# Side-chain swaps in a minibinder against a YdhG-like protein

An arginine on a loop of the target met a pair of glutamates from the binder, anchoring one side of a site built from strands and loops. The target was a YdhG-like domain-containing protein from a Gammaproteobacteria bacterium, and the binder was an 89-residue helical miniprotein. All structures were computed, and every verdict on binding is a prediction from the modelled interface, not a measurement.

Target sequence: MSRRKTNETDESVDDFIDSIADERKRDDCRAIARIMSDATGMSPRMWGTSIIGFGKRHYRYADGKPAEICQVGFAPRARSFAFYLPKYPEHASLVAHLGKHRYHGGCLHLSKLADVDSSVLSRMVGAAFRMPDGATD

Starting binder sequence: MSDEEKLKKVLKKMKKEAKKDPVARELLKKLMKYLKKKGDPKEGLKIAEAFLEVMEEDDMTPDEAEMQLIFYFNRKGLSPSIVFDIFDN

A model of the two together, with the target as the first chain:
Amino acid sequence: MSRRKTNETDESVDDFIDSIADERKRDDCRAIARIMSDATGMSPRMWGTSIIGFGKRHYRYADGKPAEICQVGFAPRARSFAFYLPKYPEHASLVAHLGKHRYHGGCLHLSKLADVDSSVLSRMVGAAFRMPDGATD
Amino acid sequence: MSDEEKLKKVLKKMKKEAKKDPVARELLKKLMKYLKKKGDPKEGLKIAEAFLEVMEEDDMTPDEAEMQLIFYFNRKGLSPSIVFDIFDN
């Protein structure tokens, strides 16, 4: 039986962050969550087992059943933080000033928060957050 | 090169990734199930290319791979609902 893995949960974001063993990664994760919360005006929520999301977009399956996904989010990976940001028009001008990063598979990847200008990251997140819902309606 | 020929080439690459990584293997399995239902090689190619790109990343959990595909579809101009259908079936 197949089932989507990335549903919003009632699990504590603080407990998830506290479970990260590496102190620097844990501190970066907490700081990123604050940056994204401030940029979006939304409290962080857990999506799936390891994704911290902000806001909610509404979609539908082909049979009309409703589905939801976060508007923006991020996940701490083993060696990076992966950011889930919809396409936004300011991307090229903002990312040019971001600092050290990588784009692959549709996600922005940062090795650590210190590699980037957090004000630029905040602006990128805010711009992406304000994008209208995708091609669901 | 035709879209059908391009799709076969992408699927060959995906099969190599699936041999190395259980998450990639599950992604390929779900994609192949979806593609059997849909006959449009042009759409199938776009979907397969997105799946291949995500499959090339290591250190993802299954839920992270699904989320990444949803956002990648958005960036490629494909409906994220396709990802929901692929992963729910």
């Amino acid at each position: 039986m197949s089932r989507r893995k990335t549903n919003e949960t009632d699990e504590s974001v603080d407990d998830f962050i506290d479970s990260i063993a590496d102190e620097r990664k844990r501190d970066d994760c907490r700081a990123i969550a604050r940056i994204m919360s401030d940029a979006t005006g939304m409290s962080p929520r857990m999506w799936g087992t390891s994704i911290i999301g902000f806001g909610k977009r509404h979609y539908r399956y082909a049979d009309g059943k409703p589905a939801e996904i976060c508007q923006v989010g991020f996940a701490p990976r083993a060696r990076s933080f992966a950011f889930y940001l919809p396409k936004y028009p300011e991307h090229a001008s903002l990312v040019a000033h971001l600092g050290k990063h990588r784009y692959h598979g549709g996600c922005l990847h940062l090795s650590k928060l210190a590699d980037v200008d957090s004000s630029v990251l905040s602006r990128m997140v805010g711009a992406a957050f304000r994008m209208p819902d995708g091609a669901t309606d | 090169m035709s879209d059908e020929e391009k799709l076969k080439k992408v699927l060959k690459k995906m099969k190599k990734e699936a041999k190395k990584d259980p998450v990639a293997r599950e992604l390929l399995k779900k994609l192949m199930k979806y593609l059997k239902k849909k006959g449009d090689p042009k759409e199938g190619l776009k979907i397969a290319e997105a799946f291949l790109e995500v499959m090339e990343e290591d250190d993802m959990t299954p839920d992270e791979a699904e989320m990444q595909l949803i956002f990648y579809f958005n960036r490629k101009g494909l409906s994220p609902s396709i990802v929901f259908d692929i992963f729910d079936n």

The binder's fourth helix lay across the site, with Met67 and Phe71 against a patch around the target's Cys70 and Tyr84. Its fifth helix reached the target's Tyr59 and Tyr61. Each step was made on the best design so far and compared with it.

## Step 1: Methionine 60 to glutamine

The binder's Met60, in the loop before helix 4, rested against the target's Arg77. Swapping it for glutamine left predicted binding about the same, and the swap was not kept. Glutamine touched the same arginine, suggesting that a polar chain of similar length served equally well.

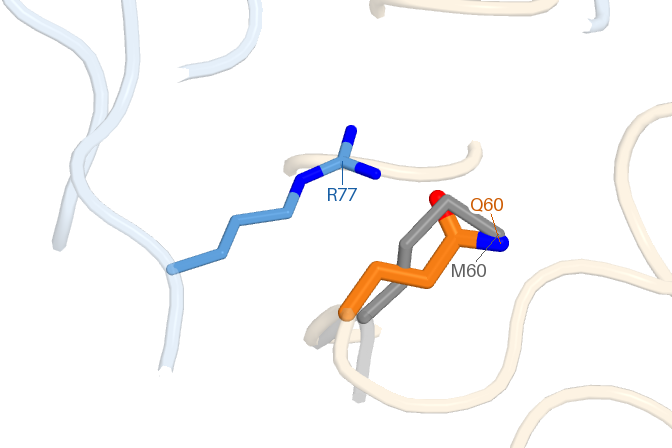
Methionine 60 to glutamine beside Arg77, with the old side chain gray, the new one orange and target residues blue. These views use one predicted model apiece and draw its polar contacts as dashes; the text goes by what most predictions agree on, which may be fewer bonds.

## Step 2: Asparagine 89 to methionine

The binder's last residue, Asn89, only grazed the target's Ser2. Methionine made no appreciable difference to predicted binding and was set aside. It brushed the target's Arg3 instead, apparently finding little surface to bury itself against.

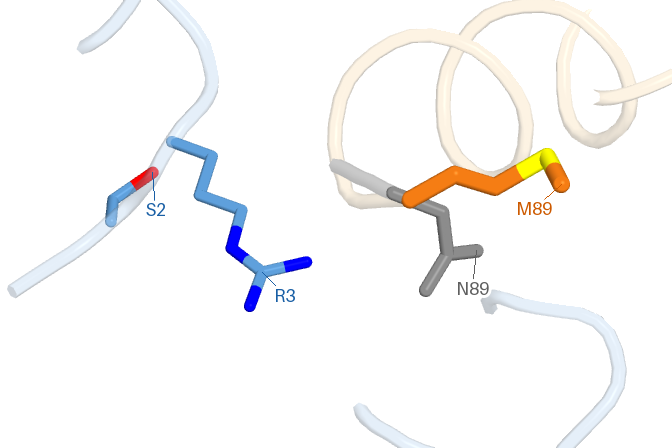
Asparagine 89 to methionine, with the target's Ser2 and Arg3.

## Step 3: Glutamate 64 to proline and aspartate 88 to lysine

Glu64, in binder helix 4, formed a salt bridge with the target's Arg77, hydrogen-bonded to Ser50 and touched Ile51 and Ala75. Asp88, in the binder's tail, lay against the target's Tyr61. Together the swaps were predicted to weaken binding, and both were dropped.

Proline kept only glancing contacts, while lysine stayed on Tyr61. The lost salt bridge and proline's poor fit in helices are plausible causes, but neither swap was tested alone.

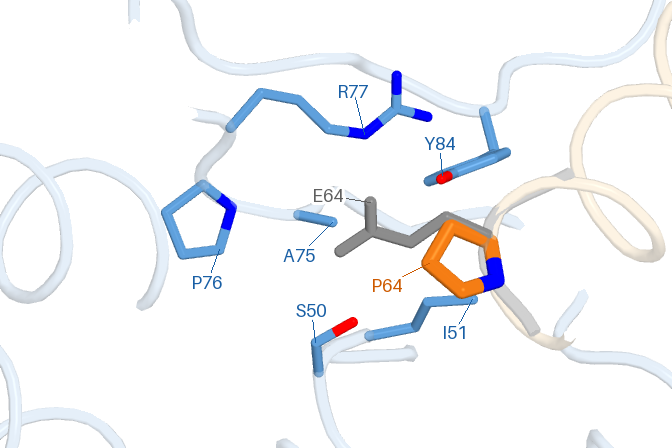
Glutamate 64 to proline, with the target's Ser50, Ile51, Arg77 and Tyr84.

## Step 4: Glutamine 68 to leucine and arginine 75 to glutamine

Both positions lay in binder helix 4. Gln68 hydrogen-bonded to the target's Arg77 and to the backbone of His104 and Gly105, while Arg75 leaned on the target's Lys87 and Gly106. This pair was predicted to weaken binding greatly and was discarded.

Leucine met the target's Tyr84 and Cys107 without any hydrogen bonds, and the new glutamine touched Pro86 and Lys87. This step alone could not show which swap was responsible.

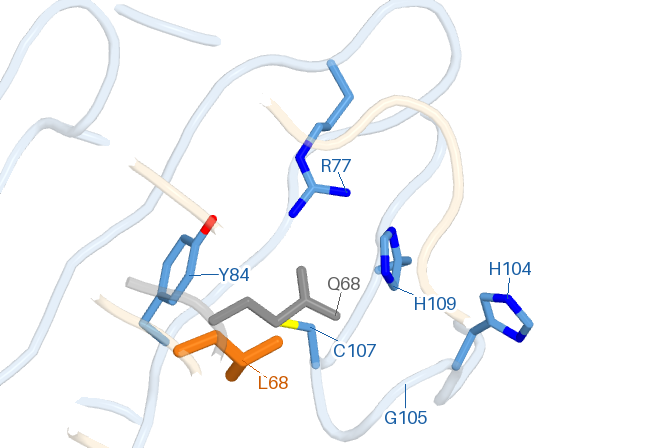
Glutamine 68 to leucine, with the target's Arg77, Tyr84, His104, Gly105 and Cys107.

## Step 5: Glutamine 68 to leucine alone

Here the only swap was at the binder's Gln68, the partner of the target's Arg77, His104 and Gly105. Predicted binding again fell steeply, so the starting design remained the best so far.

Leucine pressed against the target's Tyr84, Gly105, Gly106 and Cys107. A branched, nonpolar group probably fitted badly here, crowding a loop backbone to which it could offer no hydrogen bonds.

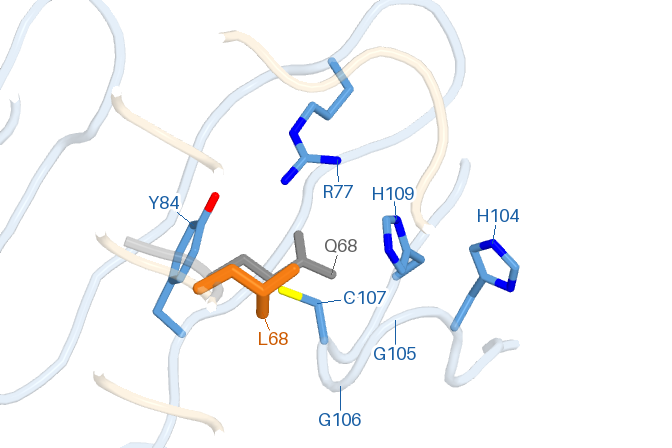
Glutamine 68 to leucine, with the target's Arg77, Tyr84 and His104 to Cys107.

## Step 6: Arginine 75 to glutamine alone

The binder's Arg75 lay against the target's Gly106 and Lys87, placing positive charges side by side. Glutamine was predicted to strengthen binding, and this became the best design so far.

Gln75 kept those contacts and added hydrogen bonds to the target's Tyr103 and to the backbone of Leu85 and Gly106. The gain may have come from these bonds, from relieving repulsion with Lys87, or both. In step 4, the leucine had evidently masked any benefit.

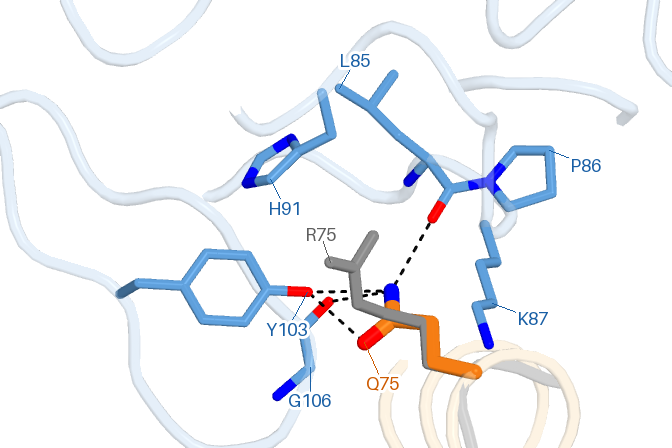
Arginine 75 to glutamine, with the target's Leu85, Lys87, Tyr103 and Gly106.

## Step 7: Phenylalanine 84 to tyrosine and asparagine 89 to glutamine

Phe84, in binder helix 5, nestled among the target's Arg4, Tyr59, Tyr61 and Ala67, and Asn89 now made a backbone hydrogen bond with the target's Ser2. Predicted binding hardly moved, and neither swap was retained. The tyrosine held on to Tyr61 and Ala67, its hydroxyl finding no target partner, while glutamine only skimmed Ser2.

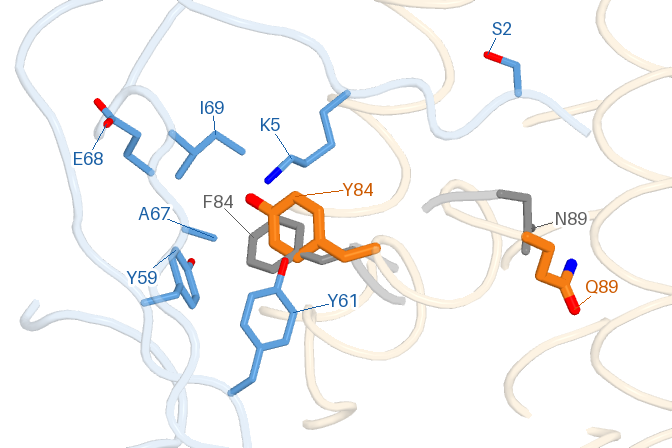
Phenylalanine 84 to tyrosine and asparagine 89 to glutamine, with the target's Ser2, Tyr59, Tyr61 and Ala67.

## Step 8: Glutamine 68 to isoleucine and glutamine 75 to phenylalanine

The binder's Gln68 hydrogen-bonded to the target's Arg77, His104 and Gly105, and Gln75 to Leu85, Tyr103 and Gly106. The double swap was predicted to weaken binding severely and was rejected.

Isoleucine touched only the target's Tyr84, phenylalanine lay on Lys87 and Gly106, and all those hydrogen bonds disappeared. Bulky nonpolar groups seemed ill suited to this polar stretch, although the effects could not be separated.

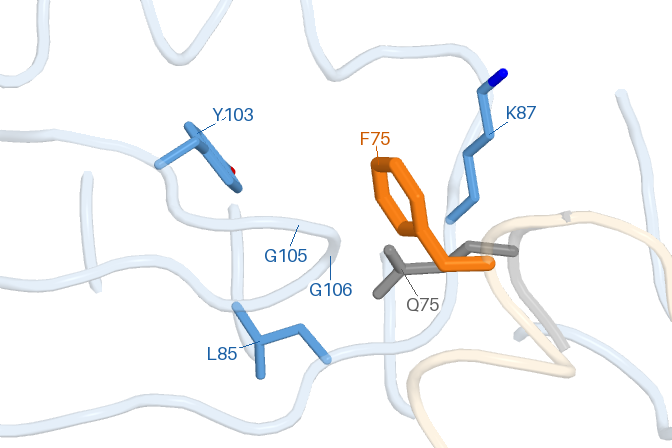
Glutamine 75 to phenylalanine, with the target's Leu85, Lys87, Tyr103 and Gly106.

## Step 9: Glutamate 64 to aspartate

The binder's Glu64 linked the target's Ser50 and Arg77 while touching Ile51 and Ala75. With aspartate, predicted binding held steady, and glutamate stayed. The shorter acid kept the Arg77 salt bridge but lost the other contacts, which suggested that charge mattered more than reach.

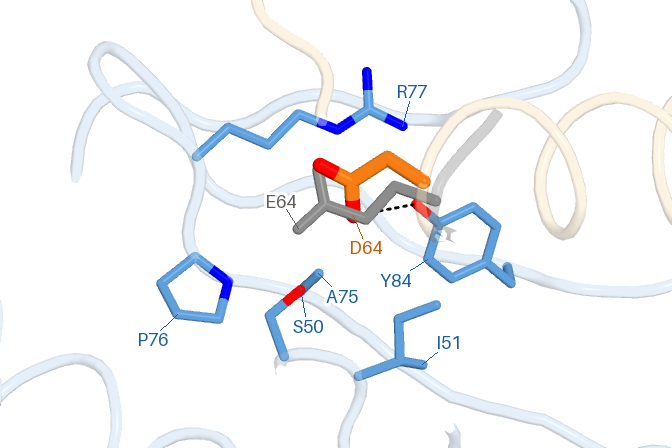
Glutamate 64 to aspartate, with the target's Ser50, Ile51, Ala75 and Arg77.

## Step 10: Glutamine 75 to glutamate

The binder's Gln75 hydrogen-bonded to the target's Leu85, Tyr103 and Gly106. Glutamate was predicted to bind about as well and was not adopted.

It retained only a contact with the target's Lys87, so the hydrogen bonds were apparently dispensable. Removing arginine's positive charge may have been the main benefit in step 6, or attraction to Lys87 may have compensated here.

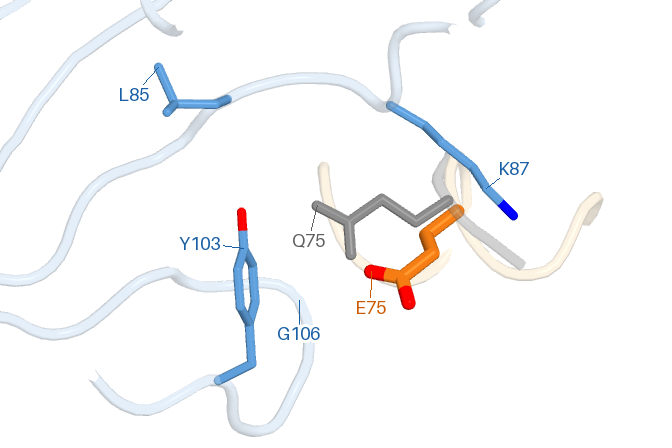
Glutamine 75 to glutamate, with the target's Leu85, Lys87, Tyr103 and Gly106.

## Step 11: Valine 54 to isoleucine and serine 79 to alanine

Val54, in binder helix 3, just reached the target's Gly105, and Ser79, in a binder loop, hydrogen-bonded to the target's Asp137. The swaps left predicted binding essentially unchanged and were not kept. Isoleucine sat more firmly on Gly105, while alanine lost touch with the target. The effects were either small or cancelled out.

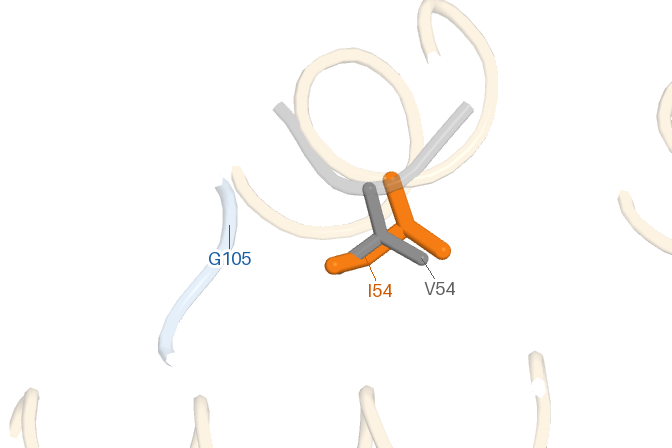
Valine 54 to isoleucine, with the target's Gly105.

## Step 12: Aspartate 88 to alanine

Asp88, in the binder's tail, rested on the target's Tyr61. Alanine was predicted neither to strengthen nor to weaken binding, and was passed over. It still touched Tyr61, so that contact did not seem to need the acid group.

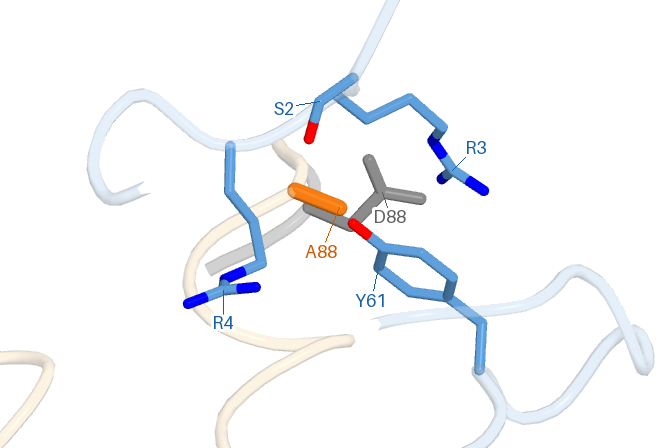
Aspartate 88 to alanine, with the target's Arg3, Arg4 and Tyr61.

## Step 13: Lysine 33 to arginine

Lys33, in binder helix 2, had no lasting contact with the target. The swap to arginine had no clear effect on predicted binding and was not carried forward. Arginine likewise stayed off the interface and preserved the charge, which probably explains the result.

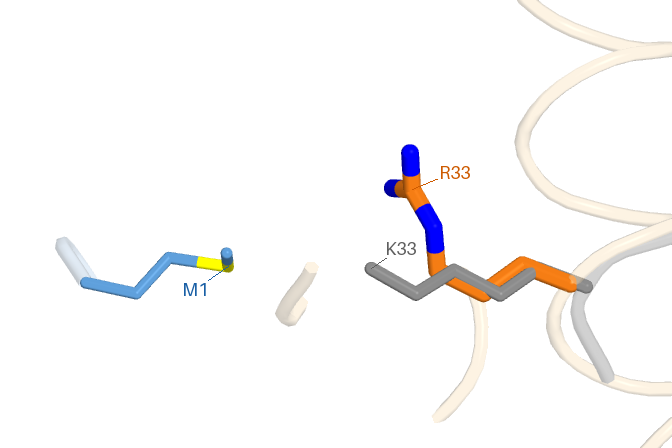
Lysine 33 to arginine, with the target's Met1.

## Step 14: Glutamate 66 to aspartate and phenylalanine 87 to tryptophan

Glu66, in binder helix 4, formed a salt bridge with the target's Arg4 and a hydrogen bond with Thr6. Phe87, in helix 5, lightly brushed the target's Ser2 and Arg4. Predicted binding stayed level, and both swaps were left behind. Aspartate preserved the salt bridge and hydrogen bond, while tryptophan settled against the target's Lys5 without evident benefit.

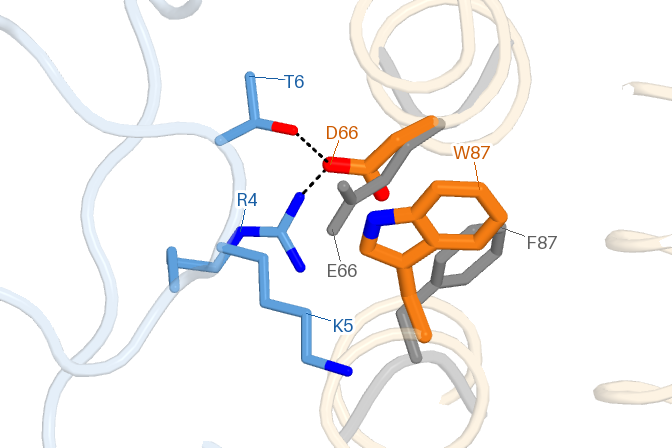
Glutamate 66 to aspartate and phenylalanine 87 to tryptophan, with the target's Arg4, Lys5 and Thr6.

## Step 15: Glutamate 66 to phenylalanine

This swap replaced the binder's Glu66, the polar partner of the target's Arg4 and Thr6, with an aromatic ring. Binding was predicted to be much the same, and glutamate was retained.

The ring lay against the target's Lys5, Thr6 and Ile69, and the binder's Asp88 gained a salt bridge to Arg3. These contacts may have offset the lost bonds, suggesting that the target's N-terminal segment could accommodate varied partners.

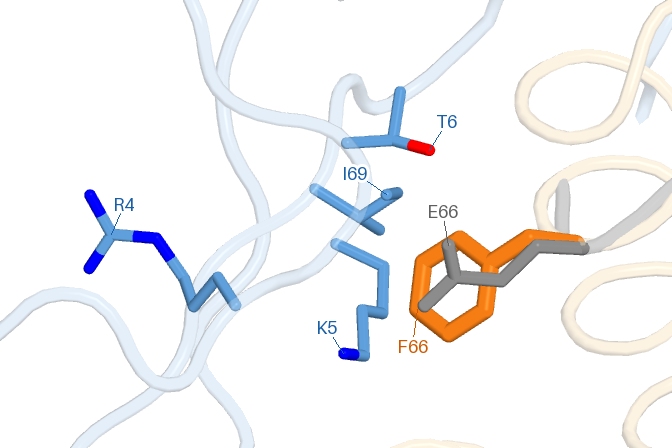
Glutamate 66 to phenylalanine, with the target's Arg4, Lys5, Thr6 and Ile69.

## Step 16: Tyrosine 72 to tryptophan

Tyr72, in binder helix 4, covered the target's Gly105 and Gly106. Tryptophan brought no real change in predicted binding and was not taken up. It covered the same glycines, whose exposed backbone presumably suited either flat ring.

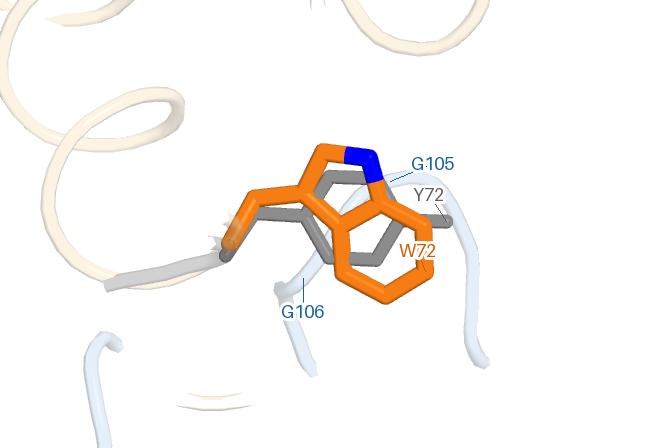
Tyrosine 72 to tryptophan, with the target's Gly105 and Gly106.

## Step 17: Aspartate 88 to serine

The binder's Asp88, beside the target's Tyr61, was next swapped for serine. The models predicted comparable binding, so aspartate remained. Serine touched the target's Arg3 instead, which, together with the alanine result, pointed to a permissive position.

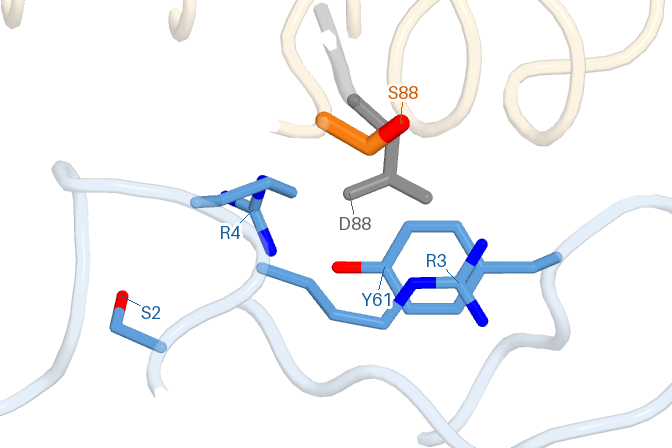
Aspartate 88 to serine, with the target's Arg3 and Tyr61.

## Step 18: Glutamate 57 to isoleucine and glutamate 64 to tryptophan

Glu57, in a binder loop, formed salt bridges with the target's Arg77 and Arg102, hydrogen-bonded to His109 and touched His104. The binder's Glu64 also paired with Arg77 and hydrogen-bonded to Ser50. A large weakening of binding was predicted, and the swaps were abandoned.

Isoleucine kept only the His104 contact. Tryptophan still bonded to Ser50 and spread over the target's Ile51, Ala75, Pro76 and Arg77, but the salt bridges at both positions were gone. Stripping both acids from this basic patch was the likely cause, though neither swap was isolated.

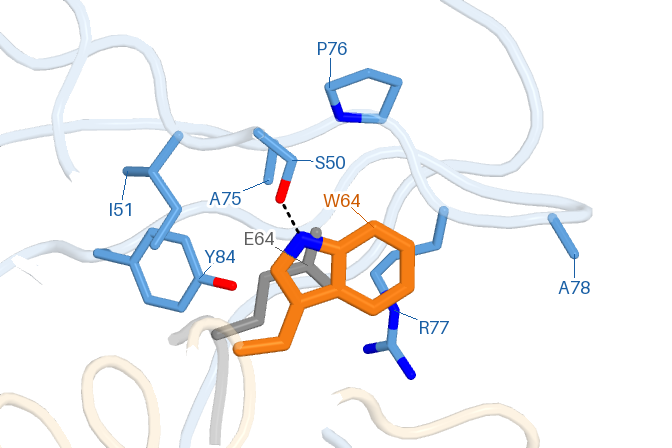
Glutamate 64 to tryptophan, with the target's Ser50, Ile51, Ala75, Pro76 and Arg77.

## Step 19: Glutamine 68 to alanine and asparagine 89 to glutamate

The binder's Gln68 hydrogen-bonded to the target's Arg77, His104 and Gly105 and touched Tyr84 and Cys107. Asn89 made a backbone hydrogen bond with the target's Ser2. These swaps were predicted to strengthen binding, and both were carried forward.

Alanine only skimmed the target's Tyr84 and Gly105 to Cys107. Glu89 formed a hydrogen bond between its backbone and that of the target's Arg3, and the binder's Asp88 gained a salt bridge to that arginine. Alanine may have eased crowding, and the extra acid may have suited the target's basic N-terminus, but neither could be credited alone. Since glutamine's hydrogen bonds proved expendable here, the earlier leucine penalty probably owed more to nonpolar bulk and shape.

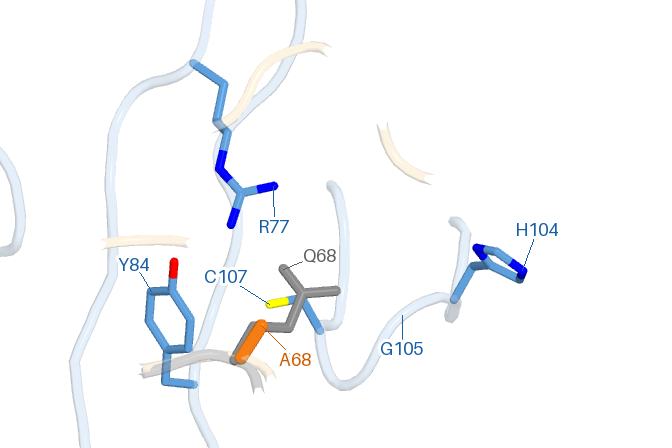
Glutamine 68 to alanine, with the target's Arg77, Tyr84, His104, Gly105 and Cys107.

## The resulting design

The best design overall came from step 19 and carried three swaps: glutamine 68 to alanine, arginine 75 to glutamine and asparagine 89 to glutamate. It was predicted to bind far more strongly than the starting design, and its interface was modelled with confidence.

Final binder sequence: MSDEEKLKKVLKKMKKEAKKDPVARELLKKLMKYLKKKGDPKEGLKIAEAFLEVMEEDDMTPDEAEMALIFYFNQKGLSPSIVFDIFDE

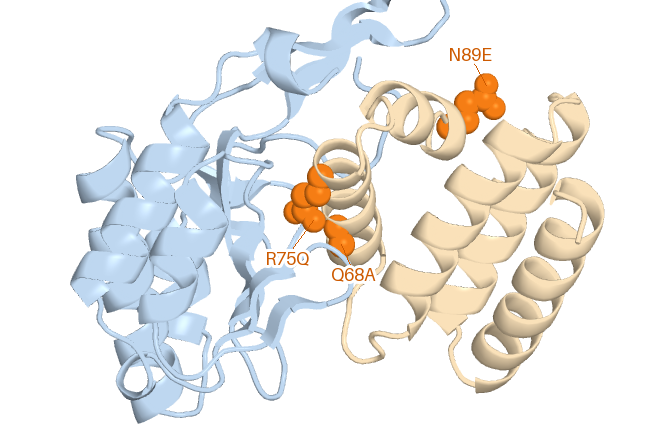
The final complex, with the target pale blue, the binder pale orange and the side chains that differ from the start as orange spheres.

## What this target wants from a binder

The predictions favor a nonpolar core with acidic and polar residues around it. In the final model, the binder's Met67, Ile70 and Phe71 covered the patch around the target's Ile69, Cys70 and Tyr84, while Asp63 hydrogen-bonded to the target's Thr6 and Thr49. These positions were never varied, so their importance rests on contacts alone. Binder position 84 accepted phenylalanine or tyrosine beside the target's Tyr61, and position 72 accepted tyrosine or tryptophan over the glycine loop.

The predictions also favor an acid of either length at binder position 64, facing the target's Arg77, with Glu57 retained near Arg102. At binder position 75, beside the target's Lys87, they favor glutamine or glutamate over arginine. Position 68 fared best as alanine, in company with glutamate at 89. Binder positions 33, 60, 66 and 88 tolerated the single swaps tried there.

The clearest thing to avoid is leucine at position 68. Paired swaps also caution against isoleucine there with phenylalanine at 75, and against the combinations that put proline or tryptophan at 64. Across these models, trading the binder's polar contacts for nonpolar bulk near the target's Arg77 and glycine loop was consistently disfavored.